The target is an RNA polymerase sigma-70 region 2 domain-containing protein from a termite gut metagenome.

Target sequence: MNKPVEQNNIAKLIAEYQPRLKAFIRQRVSNKEDVEDILQDVFYQLIKAAENTLNPIEQVTAWLYKVTRNTTYQSWNNKT

Starting nanobody, numbered sequentially along the chain: QVQLQESGGGLVQAGGSLRLSCAASGSISSLIRIGWYRQAPGKLRELVAAISSRGRTDYADSVKGRFTISRDNAKNTVYLQMNSLKAEDTAVYYCNAVQLRYSNLFFYWGQGTQVTVSS

The structures here are computed, so read every effect on binding as a prediction, not a measurement.

The first candidate carries Arg54Glu in the binder's CDR2 and ranks worse than the starting nanobody, which remains the working design. Arg54 rests against the target's Asp37, whereas the glutamate variant cannot be placed reliably. Repulsion between neighboring carboxylates is a plausible cause, though there are no dependable new contacts to confirm it.

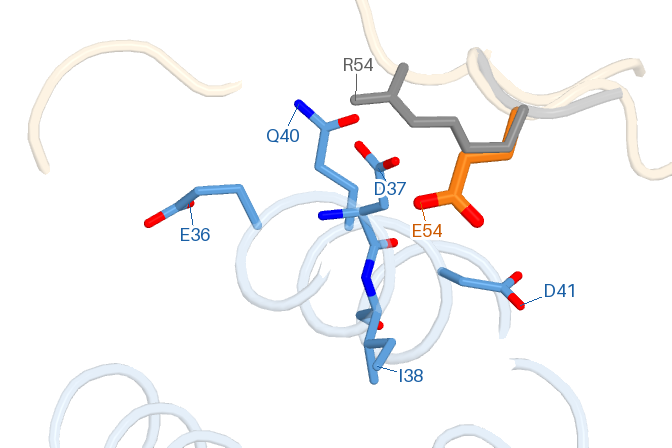
Arg54Glu overlaid on the earlier pose near target Asp37 and Asp41, with the old side chain gray, the new one orange and target residues blue. The close-ups each come from a single predicted structure, whose polar contacts are dashed; the description keeps to bonds found in a majority of the models.

Leu105Phe and Phe107His, both in CDR3, together lower the predicted affinity and are dropped. Leu105 lies against the target's nonpolar Ile10, Ala11 and Ile14, while Phe107 has no consistent partner. The model finds no convincing arrangement for this candidate. A rigid ring may fit the patch less well than leucine, but either substitution could be responsible.

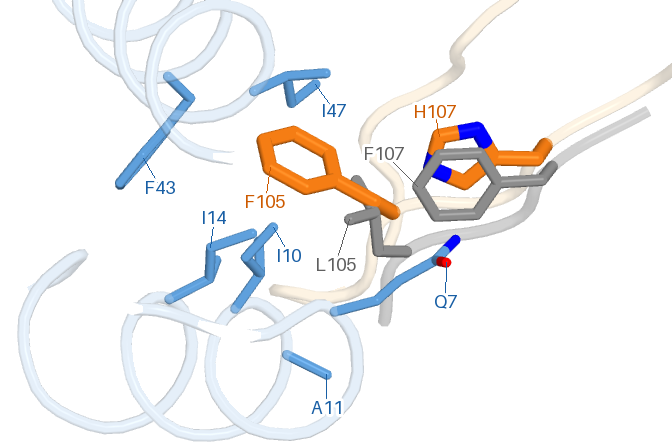
Leu105Phe and Phe107His, with target Ile10, Ala11, Ile14, Phe43 and Ile47.

With Ala50Asp in CDR2 and Asn104Thr in CDR3, the modelled interaction gets stronger, and both enter the working design. Ala50 only grazes the target's Tyr44. Aspartate lies against that ring, hydrogen bonds to the tyrosine and forms a salt bridge with target Lys48. Binder position 104 makes no lasting contact either way, which suggests a role for Asp50 without isolating it.

Elsewhere, the binder's Tyr37 and Asp58 lose hydrogen bonds to target Glu51 and Tyr44 respectively, and its Val98 leaves target Ile47. The binder's Arg33 also ends up near the like charge of Lys48.

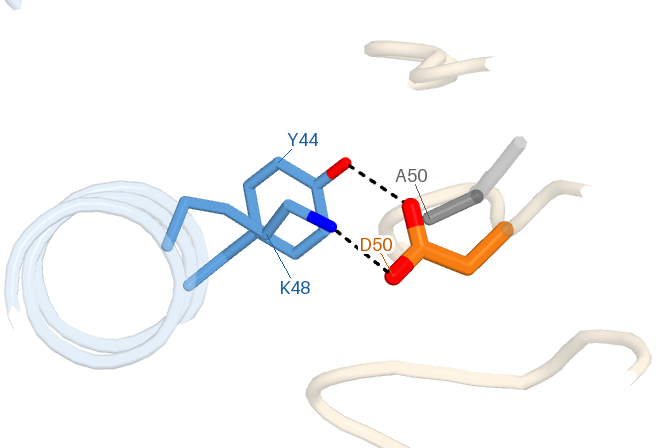
Ala50Asp beside target Tyr44 and Lys48.

Pairing Arg54Lys in CDR2 with Leu100Phe in CDR3 leaves predicted affinity about the same, so neither is kept. In the working design, Arg54 touches target Asp37 and Ser75 and forms a salt bridge with Asp41. Lysine stays against both aspartates but lacks the bridge. Meanwhile, phenylalanine keeps leucine's contact with target Ile14 and trades Phe43 for Ala15 and Gln18. The two effects could each be small, or they could cancel.

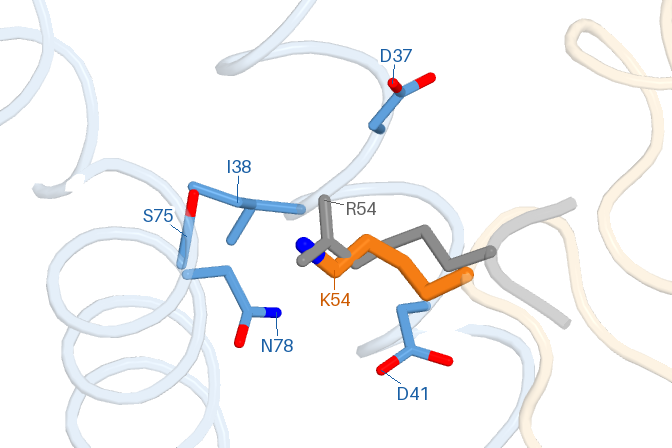
Arg54Lys among target Asp37, Ile38, Asp41 and Ser75.

Ser53His, in CDR2, ranks level with the working design and is set aside. Serine hydrogen bonds to the target's Gln40. Histidine instead bonds to the side chain and backbone of target Asp37, and leans against Gln40 and Asp41. Added contacts need not bring a net gain, perhaps because burying polar groups costs them their interactions with water.

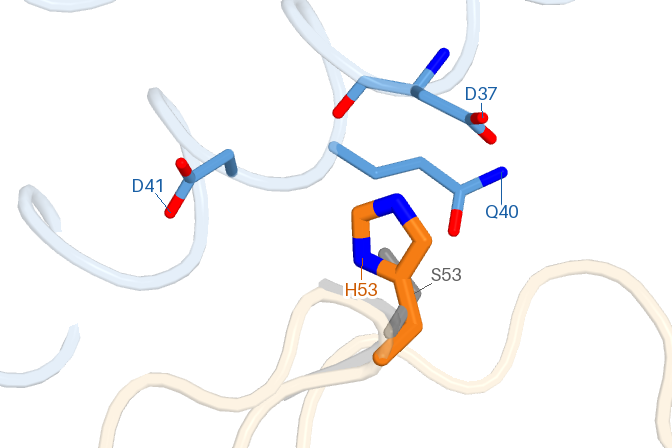
Ser53His with target Asp37, Gln40 and Asp41.

The modelled interface improves with Arg33Ser in CDR1, and the substitution is carried forward. Both side chains touch the target's Tyr44. Serine gives up a salt bridge with target Glu51, but it also removes a positive charge from beside target Lys48, and that relief may outweigh the loss. Elsewhere, binder Leu105 gains contact with target Ile47, while binder Ile32 parts from target Phe43. A salt bridge is best judged together with the other charges around it.

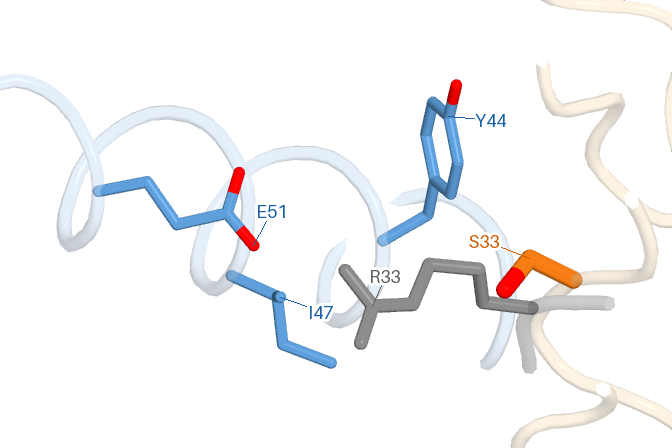
Arg33Ser near target Tyr44, Ile47 and Glu51.

Ser53His returns alongside Ser103His in CDR3, with no appreciable change in rank, and the working design stays as it is. His53 again swaps a hydrogen bond to target Gln40 for one to Asp37. His103 retains serine's contact with target Ala15 and its hydrogen bond to Gln18, adding some packing there. The binder's Arg54 loses its salt bridge to target Asp41, which may offset anything the rings contribute.

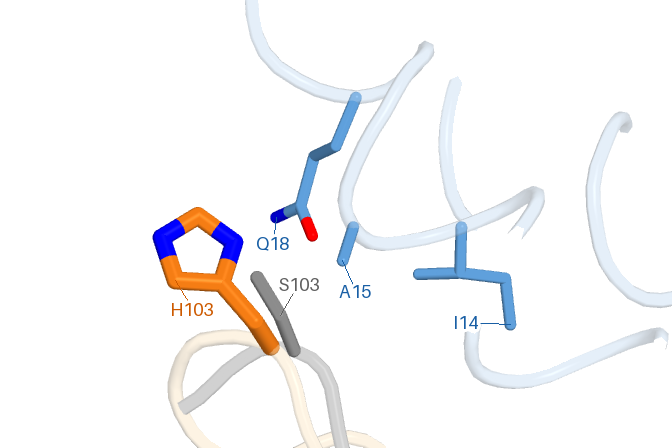
Ser103His beside target Ile14, Ala15 and Gln18.

Leu31Gln in CDR1 makes the nanobody less likely to bind, by the model, and is discarded. Leucine only brushes target Gln40, whereas Gln31 meets target Asp37 and makes a backbone hydrogen bond to Gln40. The whole binder shifts, however. Its Arg54 moves from target Asp41 to a salt bridge with Asp34, its Arg56 approaches the positive target Lys48, and its Ile32 and Ser52 lose target Ile47 and Tyr44 respectively. These scattered costs appear to exceed the local gain.

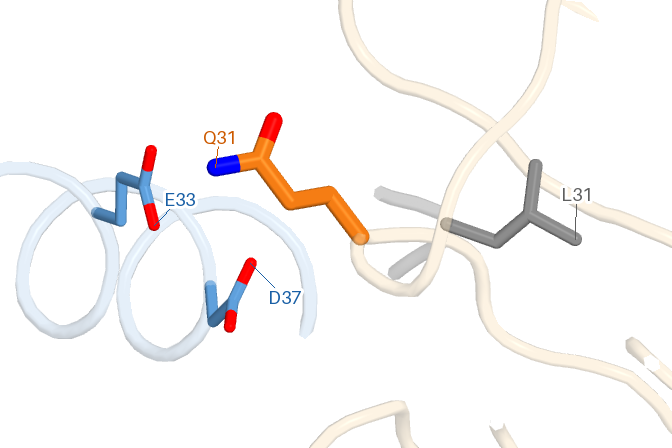
Leu31Gln near target Glu33 and Asp37, with the old binder overlaid on the new pose.

Predicted affinity is higher with Arg54Leu, which joins the working design. Arginine's salt bridge to target Asp41 and its contact with Ser75 disappear, but leucine still lies along Asp37 and Asp41 and now reaches Ile38. Nearby in CDR2, Ser52 gains a hydrogen bond to target Asp41 and Ser53 gains one to the backbone of Asp37. Binder Ile32 also recovers target Phe43.

Taken with the glutamate and lysine candidates, this suggests that position 54 needs no positive charge and tolerates a negative one poorly. A compact nonpolar side chain may help the loop settle against the helix.

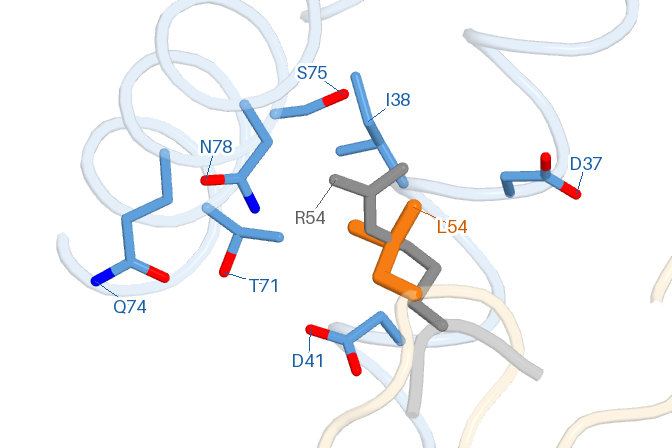
Arg54Leu among target Asp37, Ile38, Asp41 and Ser75.

Ser52Asp, in the same loop, ranks far worse and is rejected. Ser52 sits against the target's Tyr44 and hydrogen bonds to Asp41. With aspartate, the model gives no trustworthy placement of the binder. The likely explanation is that a hydroxyl able to donate a hydrogen bond has become a carboxylate that repels its former partner.

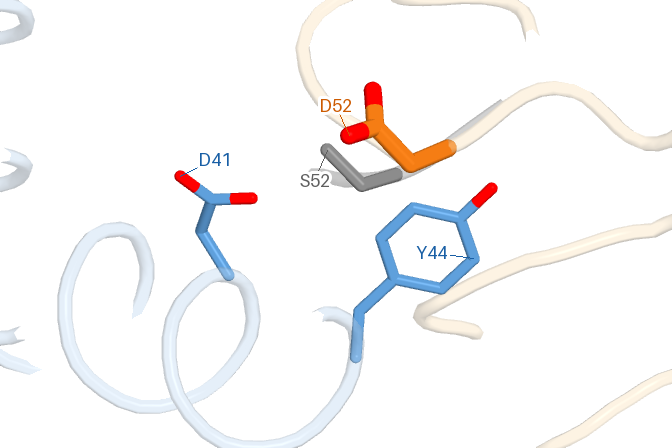
Ser52Asp with target Asp41 and Tyr44.

The modelled interaction gets weaker with Arg56Asn, so CDR2 keeps this arginine. Its long side chain forms a salt bridge with target Asp41, runs along Tyr44 and Gln45, and hydrogen bonds to Gln74. Asparagine manages a hydrogen bond to Asp41 and contact with Tyr44, but misses the other partners. Binder Ser53 also loses a bond to the backbone of Asp41. Unlike position 54, this site seems to use both the charge and the reach of arginine.

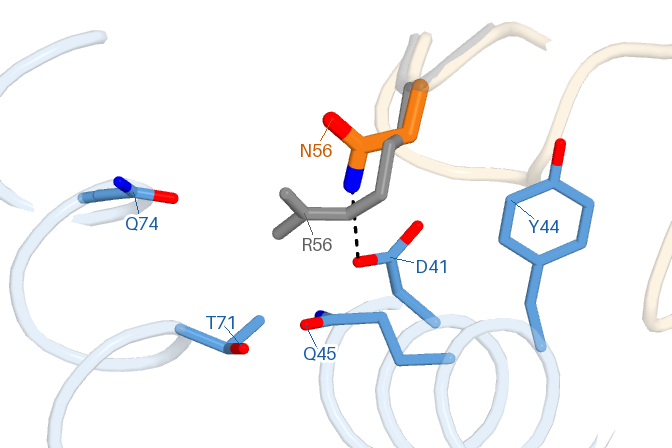
Arg56Asn among target Asp41, Tyr44, Gln45 and Gln74.

Ser30Gln in CDR1 has essentially no effect on predicted affinity and is not adopted. Serine skims the target's Glu36 and Gln40, and the longer glutamine reaches Glu36 with a hydrogen bond. At the edge of an interface, such a bond may do little more than replace one with water while restraining a flexible side chain.

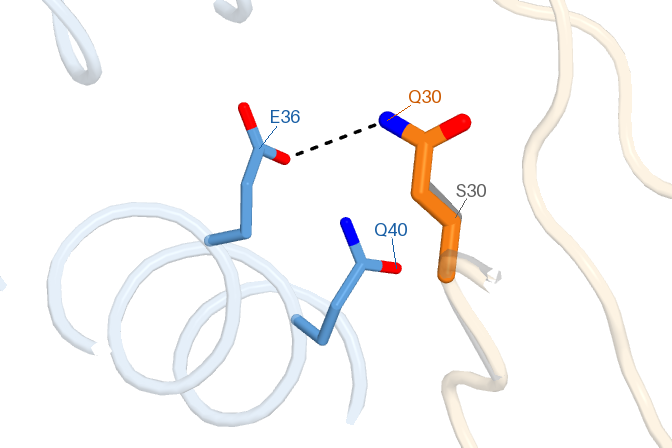
Ser30Gln near target Glu36 and Gln40.

When Asp50Ser in CDR2 is combined with Leu100Met in CDR3, the modelled interface deteriorates sharply, and neither is retained. Ser50 hydrogen bonds to target Tyr44 and Lys48, but cannot supply aspartate's salt bridge. Binder Asp58 also loses a backbone hydrogen bond to Tyr44. Methionine touches the same target residues as leucine, Ile14 and Phe43. The missing charge is therefore the stronger suspect, although this pair cannot settle the matter.

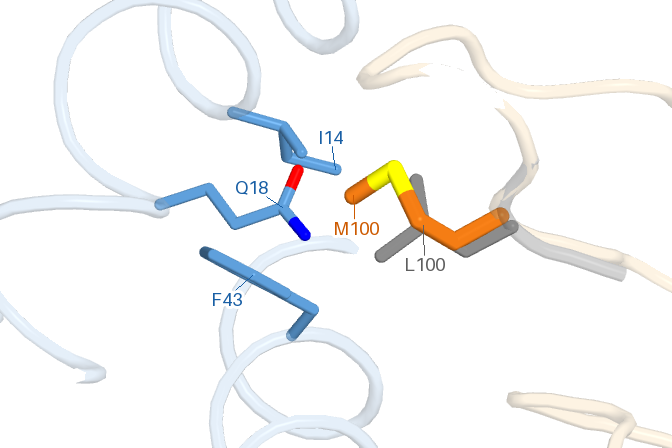
Leu100Met with target Ile14, Gln18 and Phe43.

The candidate with Ser52Asn ranks worse, leaving serine in place in CDR2. Asparagine preserves both the hydrogen bond to target Asp41 and the contact with Tyr44. The losses fall on its neighbors: binder Ser53 no longer touches target Asp37 or bonds to its backbone, and binder Ile32 separates from target Phe43. Alongside the aspartate result, this suggests that position 52 needs to be small as well as uncharged.

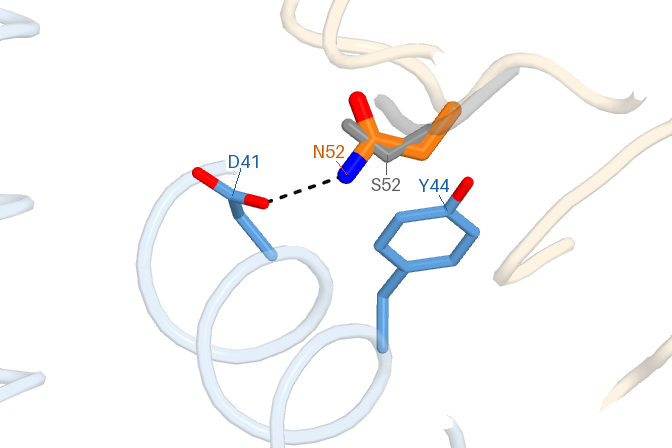
Ser52Asn beside target Asp41 and Tyr44.

Ser30Gly in CDR1 and Leu100Phe in CDR3 make the nanobody more likely to bind, by the model, and both pass into the working design. Glycine keeps only a glancing contact with target Gln40. Where leucine touches target Ile14 and Phe43, phenylalanine spreads over Ala11, Ile14, Ala15 and Gln18, and binder Leu105 picks up target Ile10.

A broad ring plausibly suits a helix face where small alanines leave room. Still, Leu100Phe gives no net gain when paired with Arg54Lys in an earlier design, and glycine may help by freeing the backbone, so the credit belongs to the pair.

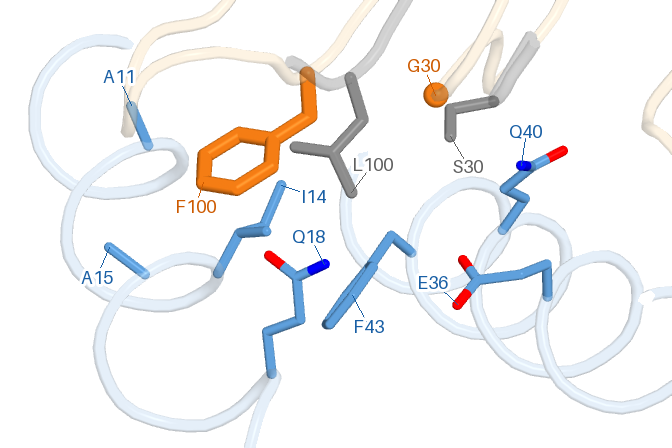
Leu100Phe and Ser30Gly, with target Ala11, Ile14, Ala15, Gln18, Glu36 and Gln40.

With Asp50Leu in CDR2, predicted affinity is much lower, and aspartate stays. Leucine still lies against target Tyr44, but it can neither hydrogen bond to it nor pair with Lys48. Binder Asp58 loses its own salt bridge to Lys48 too, and exchanges its backbone hydrogen bond to Tyr44 for a side-chain one. This single substitution supports the inference from the serine candidate that the carboxylate is what matters at position 50.

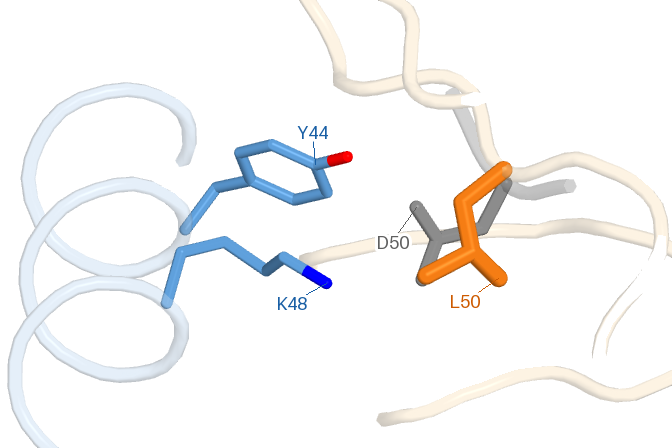
Asp50Leu with target Tyr44 and Lys48.

Ser53Ala in CDR2 and Ser103Tyr in CDR3 leave the modelled interaction about as strong as before and are not taken up. Alanine remains against target Asp37 but gives up serine's hydrogen bonds to the backbone of Asp37 and Asp41. Tyrosine, despite its size, makes only the same faint contact as serine with target Ala11 and Ala15. Unless the substitutions compensate for each other, those hydrogen bonds contribute little.

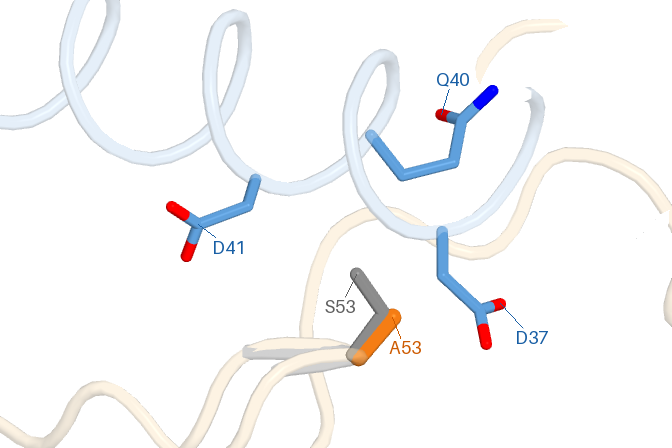
Ser53Ala near target Asp37, Gln40 and Asp41.

A candidate combining Ser33Asp in CDR1 with Ser103Asp in CDR3 ranks much worse and is discarded. Asp33 touches target Tyr44 just as serine does, Asp103 settles more closely against target Ala15, and binder Ser53 loses its bond to the backbone of target Asp41. These modest changes do not explain so large a drop. Partly burying unpaired charges is one possible cost, at either position or both.

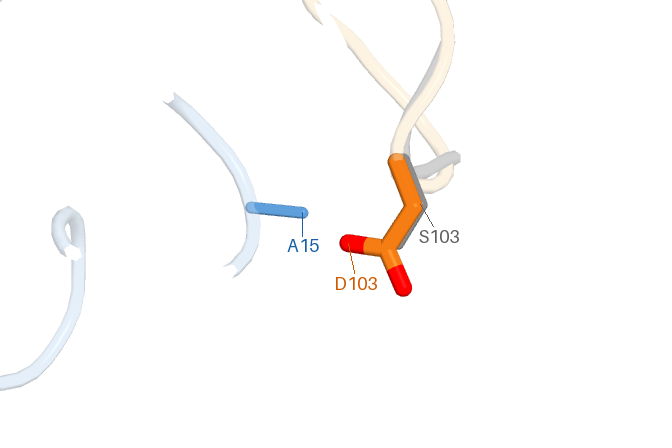
Ser103Asp beside target Ala15.

The best design overall carries Ser30Gly, Arg33Ser, Ala50Asp, Arg54Leu, Leu100Phe and Asn104Thr. It ranks far better than the starting nanobody, and its interface is predicted with confidence.

Final sequence: QVQLQESGGGLVQAGGSLRLSCAASGSISGLISIGWYRQAPGKLRELVADISSLGRTDYADSVKGRFTISRDNAKNTVYLQMNSLKAEDTAVYYCNAVQFRYSTLFFYWGQGTQVTVSS

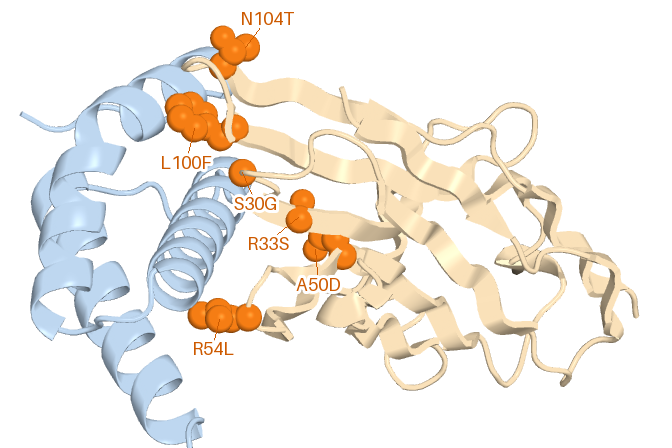
The final complex, with the target pale blue, the binder pale orange and the side chains that differ from the start as orange spheres.

Against this target, the predictions favor a binder whose CDR2 follows the helix running from Asp37 to Lys48 and complements its charges selectively. On the binder, that means an aspartate at 50 for target Tyr44 and Lys48, supported by Asp58, and a long, positive arginine at 56 for target Asp41. Binder position 52 does best with a small hydroxyl, and 54 with a nonpolar leucine that reaches target Ile38.

Around that core, the model favors nonpolar packing. Binder Ile32 covers target Phe43, Tyr44 and Ile47, with a small, neutral residue next to it at 33. In CDR3, Phe100 and Leu105 cover the target's helix face from Ile10 to Gln18. Extra polar contacts from binder positions 30, 53 and 103 bring no evident predicted benefit.

The predictions argue against acidic residues at binder positions 52 and 54, aspartates at 33 and 103 together, and arginine at 33 close to target Lys48. They also disfavor enlarging position 52, removing the charge at 50 or 56, placing glutamine at 31, and combining phenylalanine at 105 with histidine at 107.